# An antibody Fv against a glutaredoxin domain-containing protein

A phenylalanine, the only aromatic residue at the site, sat on a helix among polar loops and basic side chains. The target was a glutaredoxin domain-containing protein from Planctomycetota, possibly one domain of it, and the binder was an antibody Fv.

Target sequence: MNPTGELLVFTQETCPKCDEAKKKLKAAGMEYKEIRVDTIEGRAEFALHISSINTTPAFYYNGAEYRKVEDVLKQRGK

Starting design: VH: QVQLVQSGAEVKKPGSSVKVSCKASGGSSSGELIIFSWVRQAPGQGLEWMGGIIAQVGKTNYAQKFQGRVTITADESTSTAYMELSSLRSEDTAVYYCARNGIPNYKIVWGQGTTVTVSS VL: DIQMTQSPSSVSTSVGDRVTITCRASQDIDDDLAWYQQKPGKAPKLLIYDADSLESGVPSRFSGSGSGTDFTLTISTLQPEDFATYYCQQSYTNAWTFGGGTKVDIK

Backbone model:
Amino acid sequence: MNPTGELLVFTQETCPKCDEAKKKLKAAGMEYKEIRVDTIEGRAEFALHISSINTTPAFYYNGAEYRKVEDVLKQRGK
Amino acid sequence: QVQLVQSGAEVKKPGSSVKVSCKASGGSSSGELIIFSWVRQAPGQGLEWMGGIIAQVGKTNYAQKFQGRVTITADESTSTAYMELSSLRSEDTAVYYCARNGIPNYKIVWGQGTTVTVSS
Amino acid sequence: DIQMTQSPSSVSTSVGDRVTITCRASQDIDDDLAWYQQKPGKAPKLLIYDADSLESGVPSRFSGSGSGTDFTLTISTLQPEDFATYYCQQSYTNAWTFGGGTKVDIK
């Protein structure tokens, strides 16, 4: 079922802000799929979902993109 | 270090089109997404973003002012981006810059600029 | 669109003076702000990225500060080669916007 509730988290290798965001998601018990943008497949997924964000981490949840993990957590259950 | 070299100056008549190229050299293929952006500067004026492209996937984004008149493309095999502006008017006389950055947003590298003069 | 309001539009000053230039963003842009120097006939030259990080080869008399919506470029002791126009630029989105510029002229 979770494709509409699936959280995508776009990350790259060596990304302290990505590591911090993943820790916050884990602590909040929120499931996510990590997509590495330093791979060919991850770049394609990023371009498919993310239109205006130009940094990592980036988040895609329920049809919307987010820059901050806190804003994603506010959307949980919606 | 990435260097951007743009095509030479152009003199155009109103109603025609111009296509400016921007070739990157020394660029790394570390797997990051690469954005080419186009910015113009009319004489005595400030900097105006026109649009950009994510080179690896061809996804474009255009400023509303130029929507319908600008086309930005990229050729990944030659590390070259192009900007074509159609239906030229005298107010399109400007220096056209390309710029390049990776994702995440690193320091932005600029080309030398291409002067386009639109004269009747 | 994110509007960048830069002030002042010009300043007349002397070698050795402290110059402060500000930019205000119409929304929170974190630290995704750059400062550029431009001289006539030349491309913009990057001075500061990520609001406060000095670009390699840029003299330490240049510094940047701020985050969120309010940002400042400071030239601590103006040198003759610093007479130029300065621009801020947000890169928080792929749709870049620039401040209107600040022309720093000799008094």

All structures and outcomes here came from computation, not from an assay. Each candidate was built on and compared with the template, the best design up to that point. Numbering is sequential along each chain, and binder residues are marked VH or VL.

## CDR-H3 and the target's threonines

The first candidate, VH P104S in CDR-H3, was predicted to help binding greatly. Proline had rested against target Q12 and T55, whereas serine touched Q12 and hydrogen-bonded to it. Next door, VH I103 gained a backbone-to-backbone hydrogen bond with target T56, and VH I35 and VH I54 reached target N54. Removing proline's ring may have let the loop settle, outweighing the loss of VL bonds to target K68 and N54. This candidate became the template.

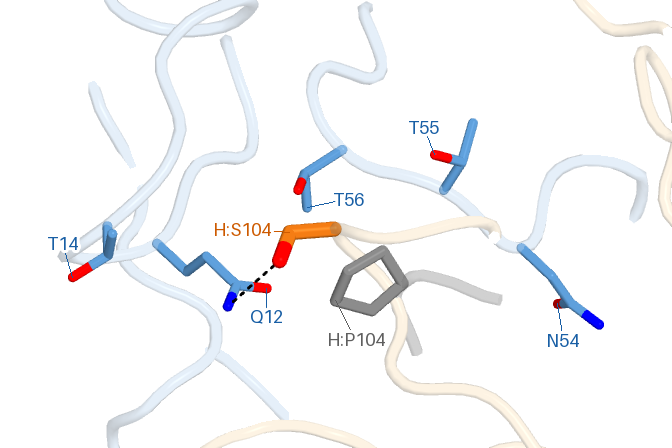
VH P104S near target Q12, N54, T55 and T56, with the old side chain in gray, the new one in orange and target residues in blue. In every panel, a dashed line is a polar contact in that particular model; the description keeps to bonds found in a majority of the models.

For VH I103W, predicted affinity fell sharply. Isoleucine had nestled among target F46, N54, T55 and T56. Tryptophan reached farther, to target Q12 and V37, but left N54 and traded the backbone pairing with T56 for a bond to T55. VH S104 also lost target Q12. The bulky ring probably pushed the loop out of place, and the template was kept.

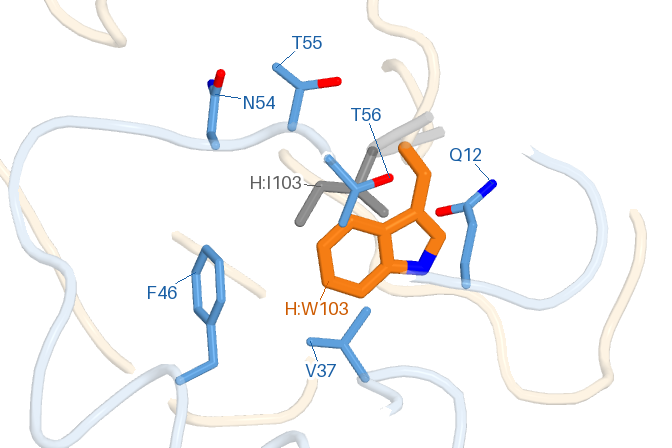
VH I103W beside target Q12, V37, F46, N54, T55 and T56.

## CDR-L1 and target K68

The prediction placed VL D28Y far below the template. This CDR-L1 aspartate had formed a salt bridge with target K68. Tyrosine lay against the lysine and hydrogen-bonded to it, but a neutral ring apparently could not stand in for the charge. The aspartate stayed.

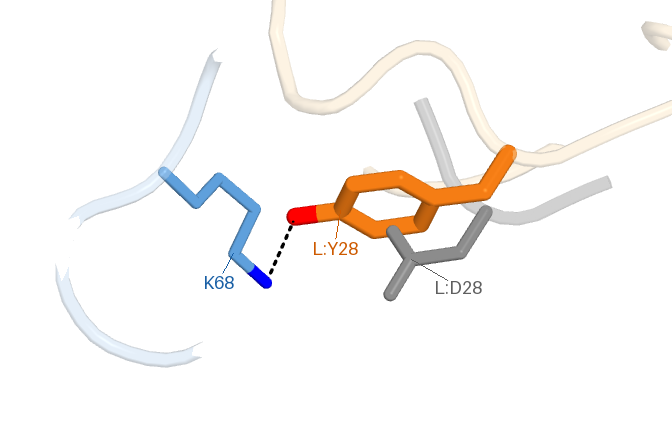
VL D28Y beside target K68.

## CDR-H1 and CDR-H2 along the target helix

With VH L33F in CDR-H1, modelled binding deteriorated. Both side chains touched target V37, R43 and F46, so the local contacts did not explain the decline, although a distant salt bridge from VL D50 to target K17 disappeared. The flat ring may have fitted less well than leucine, which was retained.

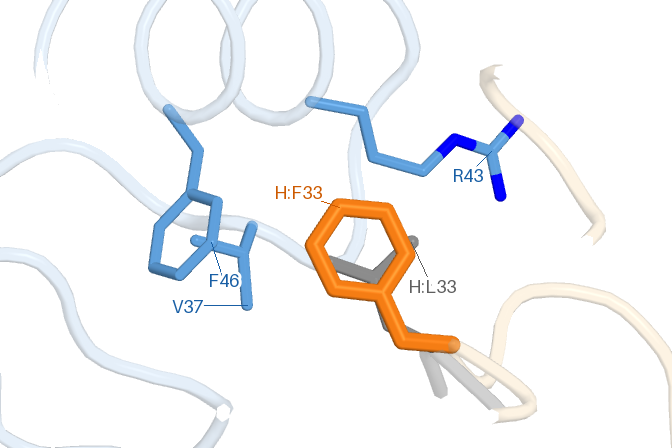
VH L33F beside target V37, R43 and F46.

VH V57I, in CDR-H2, was expected to help binding. Valine and isoleucine both leaned on target A47, and the only new contact was between VL D30 and target K68. An extra carbon may have covered the small alanine more fully, though the contacts did not establish this. The candidate became the template.

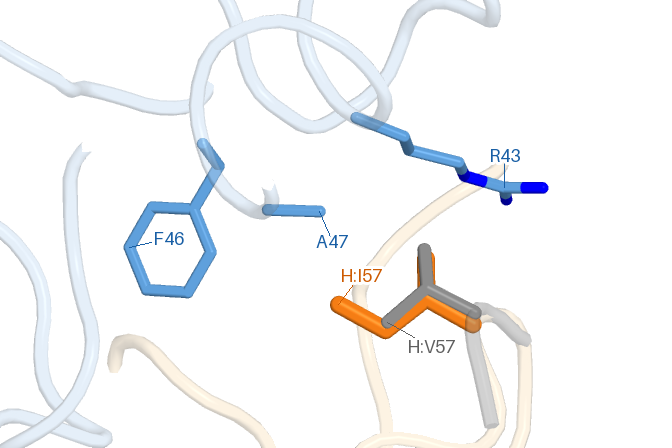
VH V57I near target R43, F46 and A47.

## CDR-L3 and the target's serine loop

For VL N94S in CDR-L3, predicted affinity fell. Asparagine had hydrogen-bonded to the backbone of target S51, paired backbones with S52, and touched S52 and N54. Serine kept the latter contacts but directed its side-chain bond to S52, perhaps being too short to reach S51. VH N61 picked up target S51, while VL D50 lost its salt bridge to target K17. The mutation was dropped.

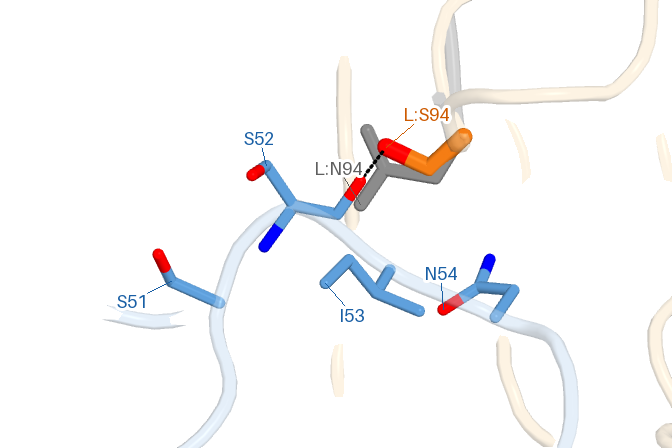
VL N94S beside target S51, S52, I53 and N54.

## Across the VH and VL loops

VH G31Y, VH I103M and VL Y92F together were placed above the template by the prediction. VH Y31 kept glycine's backbone bond to target R43 and added contact with D38 and I40. VH M103 preserved isoleucine's contacts and added a further backbone bond to target T56. VL F92 still lay against target R67 and K68, but without the backbone bond to R67.

Elsewhere, VL D50 pressed closer to target K17, and VH E32 and VH S104 let go of target Q12. Broader coverage by tyrosine and the flexibility of methionine were both plausible benefits, but no mutation could be credited alone. All three entered the template.

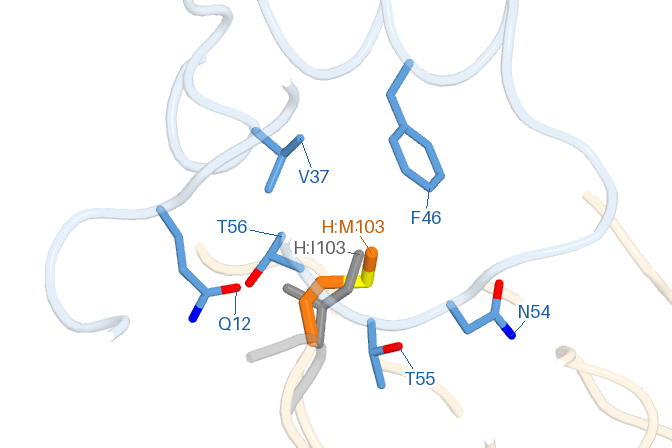
VH I103M beside target Q12, V37, F46, N54, T55 and T56.

When VL N94S was tried on this template, modelled binding deteriorated. Serine kept the backbone pairing with target S52 and the contact with N54, but lost the S51 bond and the packing against S52. VH N61 again bonded to target S51, evidently without making up the difference. Asparagine stayed.

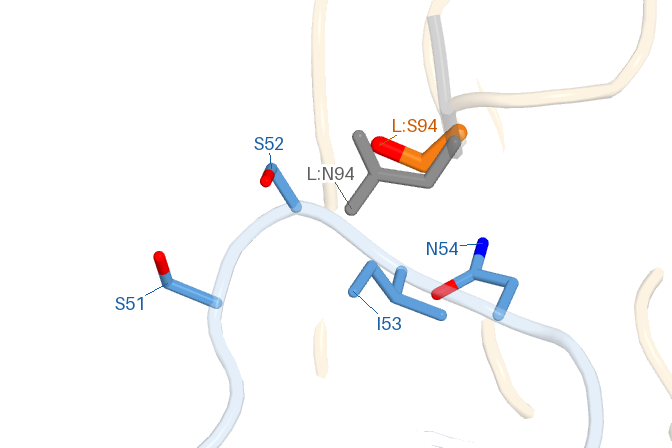
VL N94S next to target S51, S52, I53 and N54.

## CDR-L1 and the target's basic residues

VL D28E was predicted to hurt binding badly. Glutamate preserved the charge, yet the salt bridge to target K68 vanished and no stable contact replaced it. VL D30 took over the bridge, while VH M103 lost one bond to target T56. Together with the tyrosine result, this suggested that the position needed short reach as well as negative charge. The template stood.

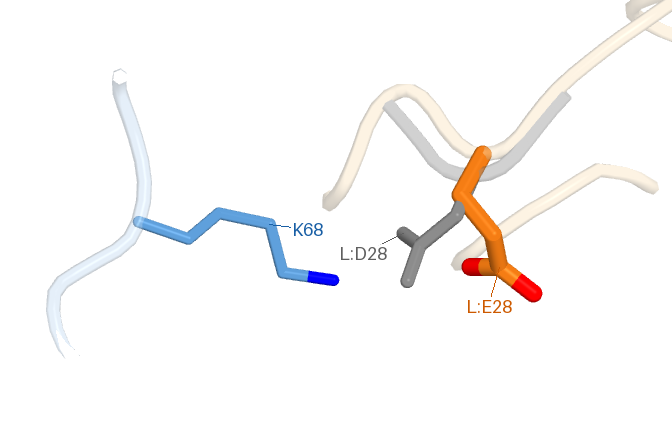
VL D28E near target K68.

For VL D32W, computed affinity dropped steeply. Aspartate had formed salt bridges with both target K17 and R67. Tryptophan lay against these and target T55, but offered no countercharge, which probably accounted for much of the loss. VH I57 also came away from target A47. The mutation was discarded.

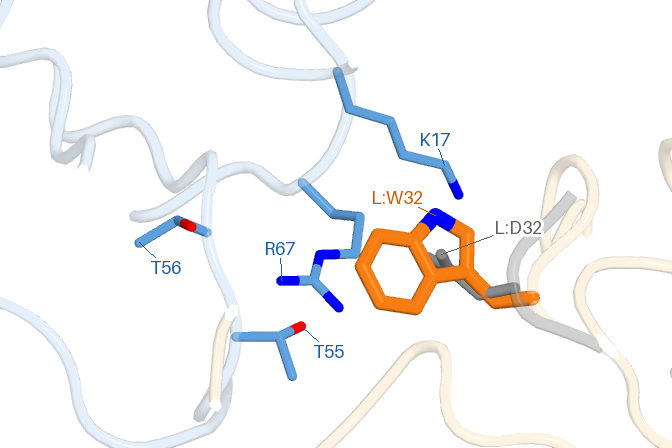
VL D32W among target K17, T55, T56 and R67.

## The target helix and its neighboring loops

The prediction put the combination of VH Y31G, VH G102N and VL N94S below the template. Glycine at VH 31 kept the backbone bond to target R43 but gave up D38 and I40. VH G102 in CDR-H3 had only grazed target N54, and asparagine found no lasting partner. VL S94 lacked the bond to target S51. The decline was consistent with the earlier serine results, but could not be divided among the mutations. None was kept.

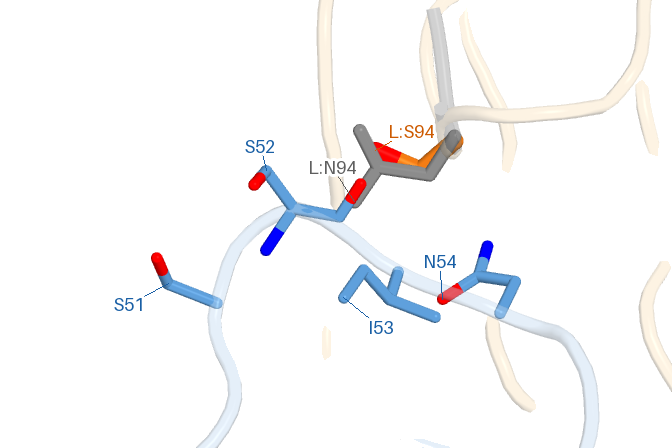
VL N94S alongside target S51, S52, I53 and N54.

With VH L33W, modelled binding deteriorated greatly. In this template, leucine touched target V37 and R43. Tryptophan kept both, reached F46 and hydrogen-bonded to the V37 backbone, while VL D50 loosened against target K17. The added contacts did not explain the result, but as with phenylalanine, the ring may have been too large. Leucine remained.

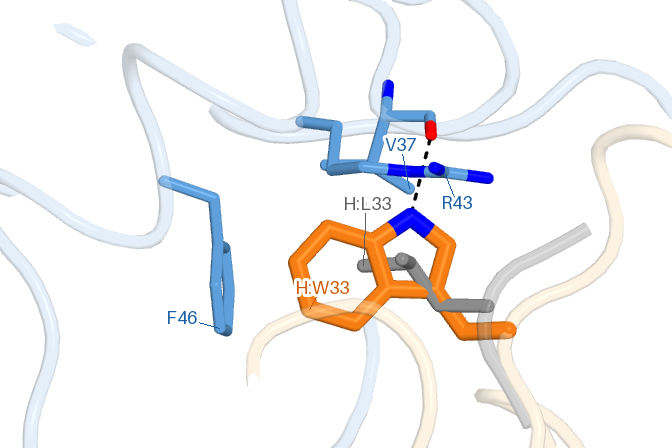
VH L33W beside target V37, R43 and F46.

VH Y31G, VH I108L and VL N94S together were expected to hurt binding severely. The contacts from VH 31 to target D38 and I40 were lost, as was the bond from VL 94 to target S51. VH 108, in CDR-H3, had no stable target contact with either side chain, so any effect there was presumably indirect. VH I57 lost target A47, and VH K59 shifted a hydrogen bond from A47 to S51. No single cause could be isolated, and the template was unchanged.

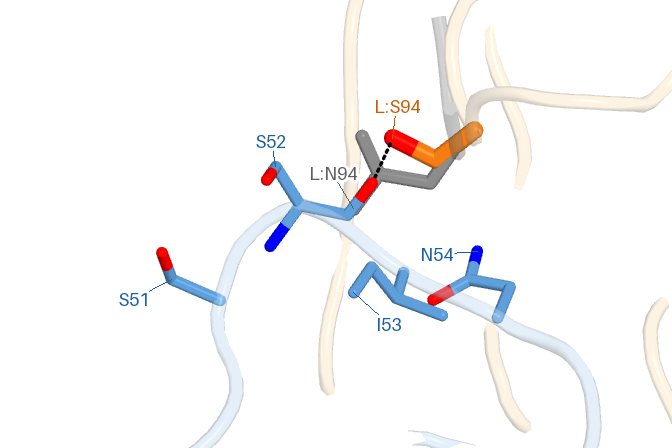
VL N94S facing target S51, S52, I53 and N54.

For VH N105S in CDR-H3, predicted affinity fell. Asparagine had only brushed target K17, T55 and R67, and serine held no persistent contact. VH S104 regained target Q12, but VH M103 lost one bond to target T56, and VL D50 eased away from target K17. Asparagine may have helped to shape the loop, and it was retained.

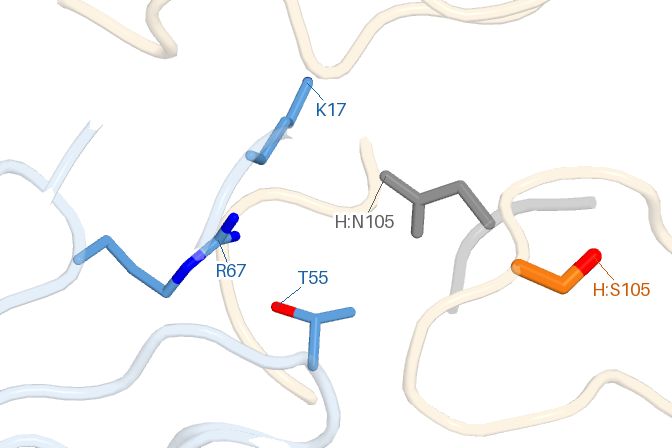
VH N105S near target K17, T55 and R67.

The prediction placed VH L33Y far below the template. Tyrosine kept leucine's contact with target R43, bonded to its backbone and reached F46, but left V37. VH I57 lost target A47, and VH K59 lost its bond to that residue. All three aromatic replacements had now fared worse, suggesting limited room at this position. The mutation was set aside.

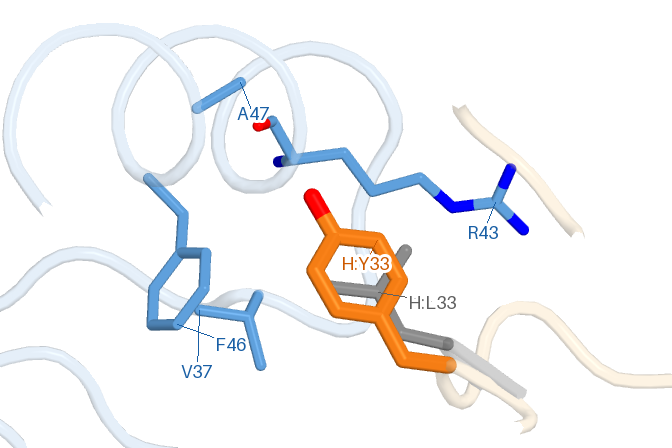
VH L33Y beside target V37, R43, F46 and A47.

## Around target N54

With VH I35V, VL I29V and VL N94S combined, modelled binding deteriorated. VH 35 in CDR-H1 still touched target N54, and VL 29 in CDR-L1 had no stable target contact before or after. VL S94 again lacked the bond to target S51. The Fv shifted on the target, with VH K59 and VH N61 bonding to S51, while VH Y31 and VH L33 lost their hold on R43. The mutations' individual shares were unknown, and none was carried forward.

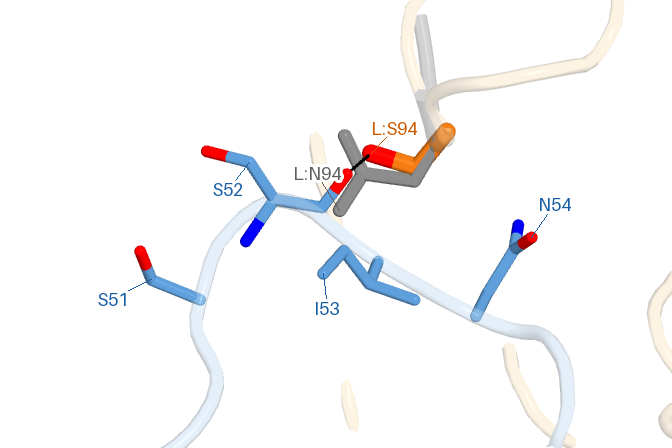
VL N94S close to target S51, S52, I53 and N54.

VH M103Y was predicted to hurt binding greatly. Tyrosine kept target F46 and the backbone pairing with T56, but lost N54, T55 and methionine's additional bond to T56. Like tryptophan, it seemed too broad and rigid for a space that accepted isoleucine and methionine. Methionine stayed.

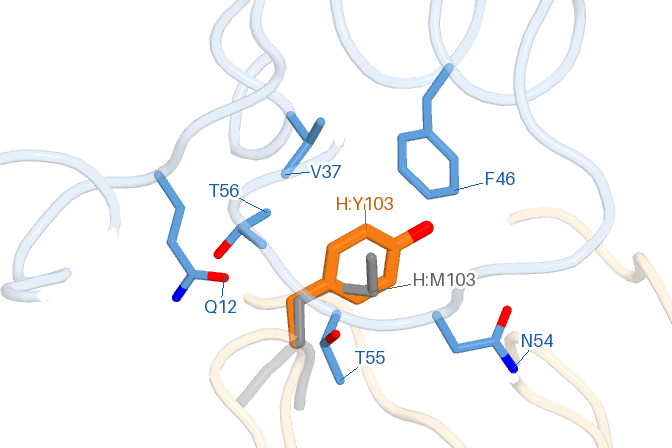
VH M103Y beside target Q12, V37, F46, N54, T55 and T56.

## The whole interface

The best design carried VH G31Y, VH V57I, VH I103M, VH P104S and VL Y92F. It was predicted to bind far better than the starting design, with a confidently modelled interface.

Final design: VH: QVQLVQSGAEVKKPGSSVKVSCKASGGSSSYELIIFSWVRQAPGQGLEWMGGIIAQIGKTNYAQKFQGRVTITADESTSTAYMELSSLRSEDTAVYYCARNGMSNYKIVWGQGTTVTVSS VL: DIQMTQSPSSVSTSVGDRVTITCRASQDIDDDLAWYQQKPGKAPKLLIYDADSLESGVPSRFSGSGSGTDFTLTISTLQPEDFATYYCQQSFTNAWTFGGGTKVDIK

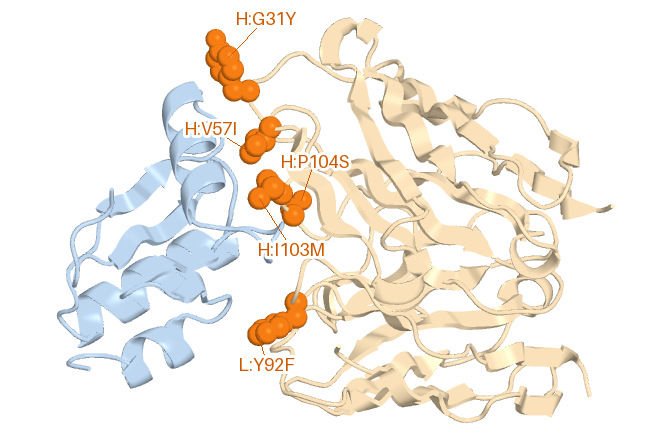
The final complex, with the target in pale blue, the binder in pale orange and side chains that differ from the start as orange spheres.

The predictions favored aliphatic side chains at the center of the site: methionine or isoleucine at VH 103 against target F46 and N54 to T56, leucine at VH 33 against target V37 and R43, and isoleucine at VH 57 over target A47. Serine was preferred to proline at VH 104, probably because it allowed backbone pairing with target T56. Tyrosine at VH 31 covered target D38 and I40, although its benefit was never isolated.

The polar parts of the site favored precisely placed partners: aspartate at VL 28 for target K68, aspartate at VL 32 for target K17 and R67, and asparagine at VL 94 for the target S51 backbone. Asparagine was also preferred to serine at VH 105. The predictions argued against aromatic rings at VH 33 and VH 103, against neutral rings in place of those aspartates, and against even the seemingly mild changes VL D28E and VL N94S.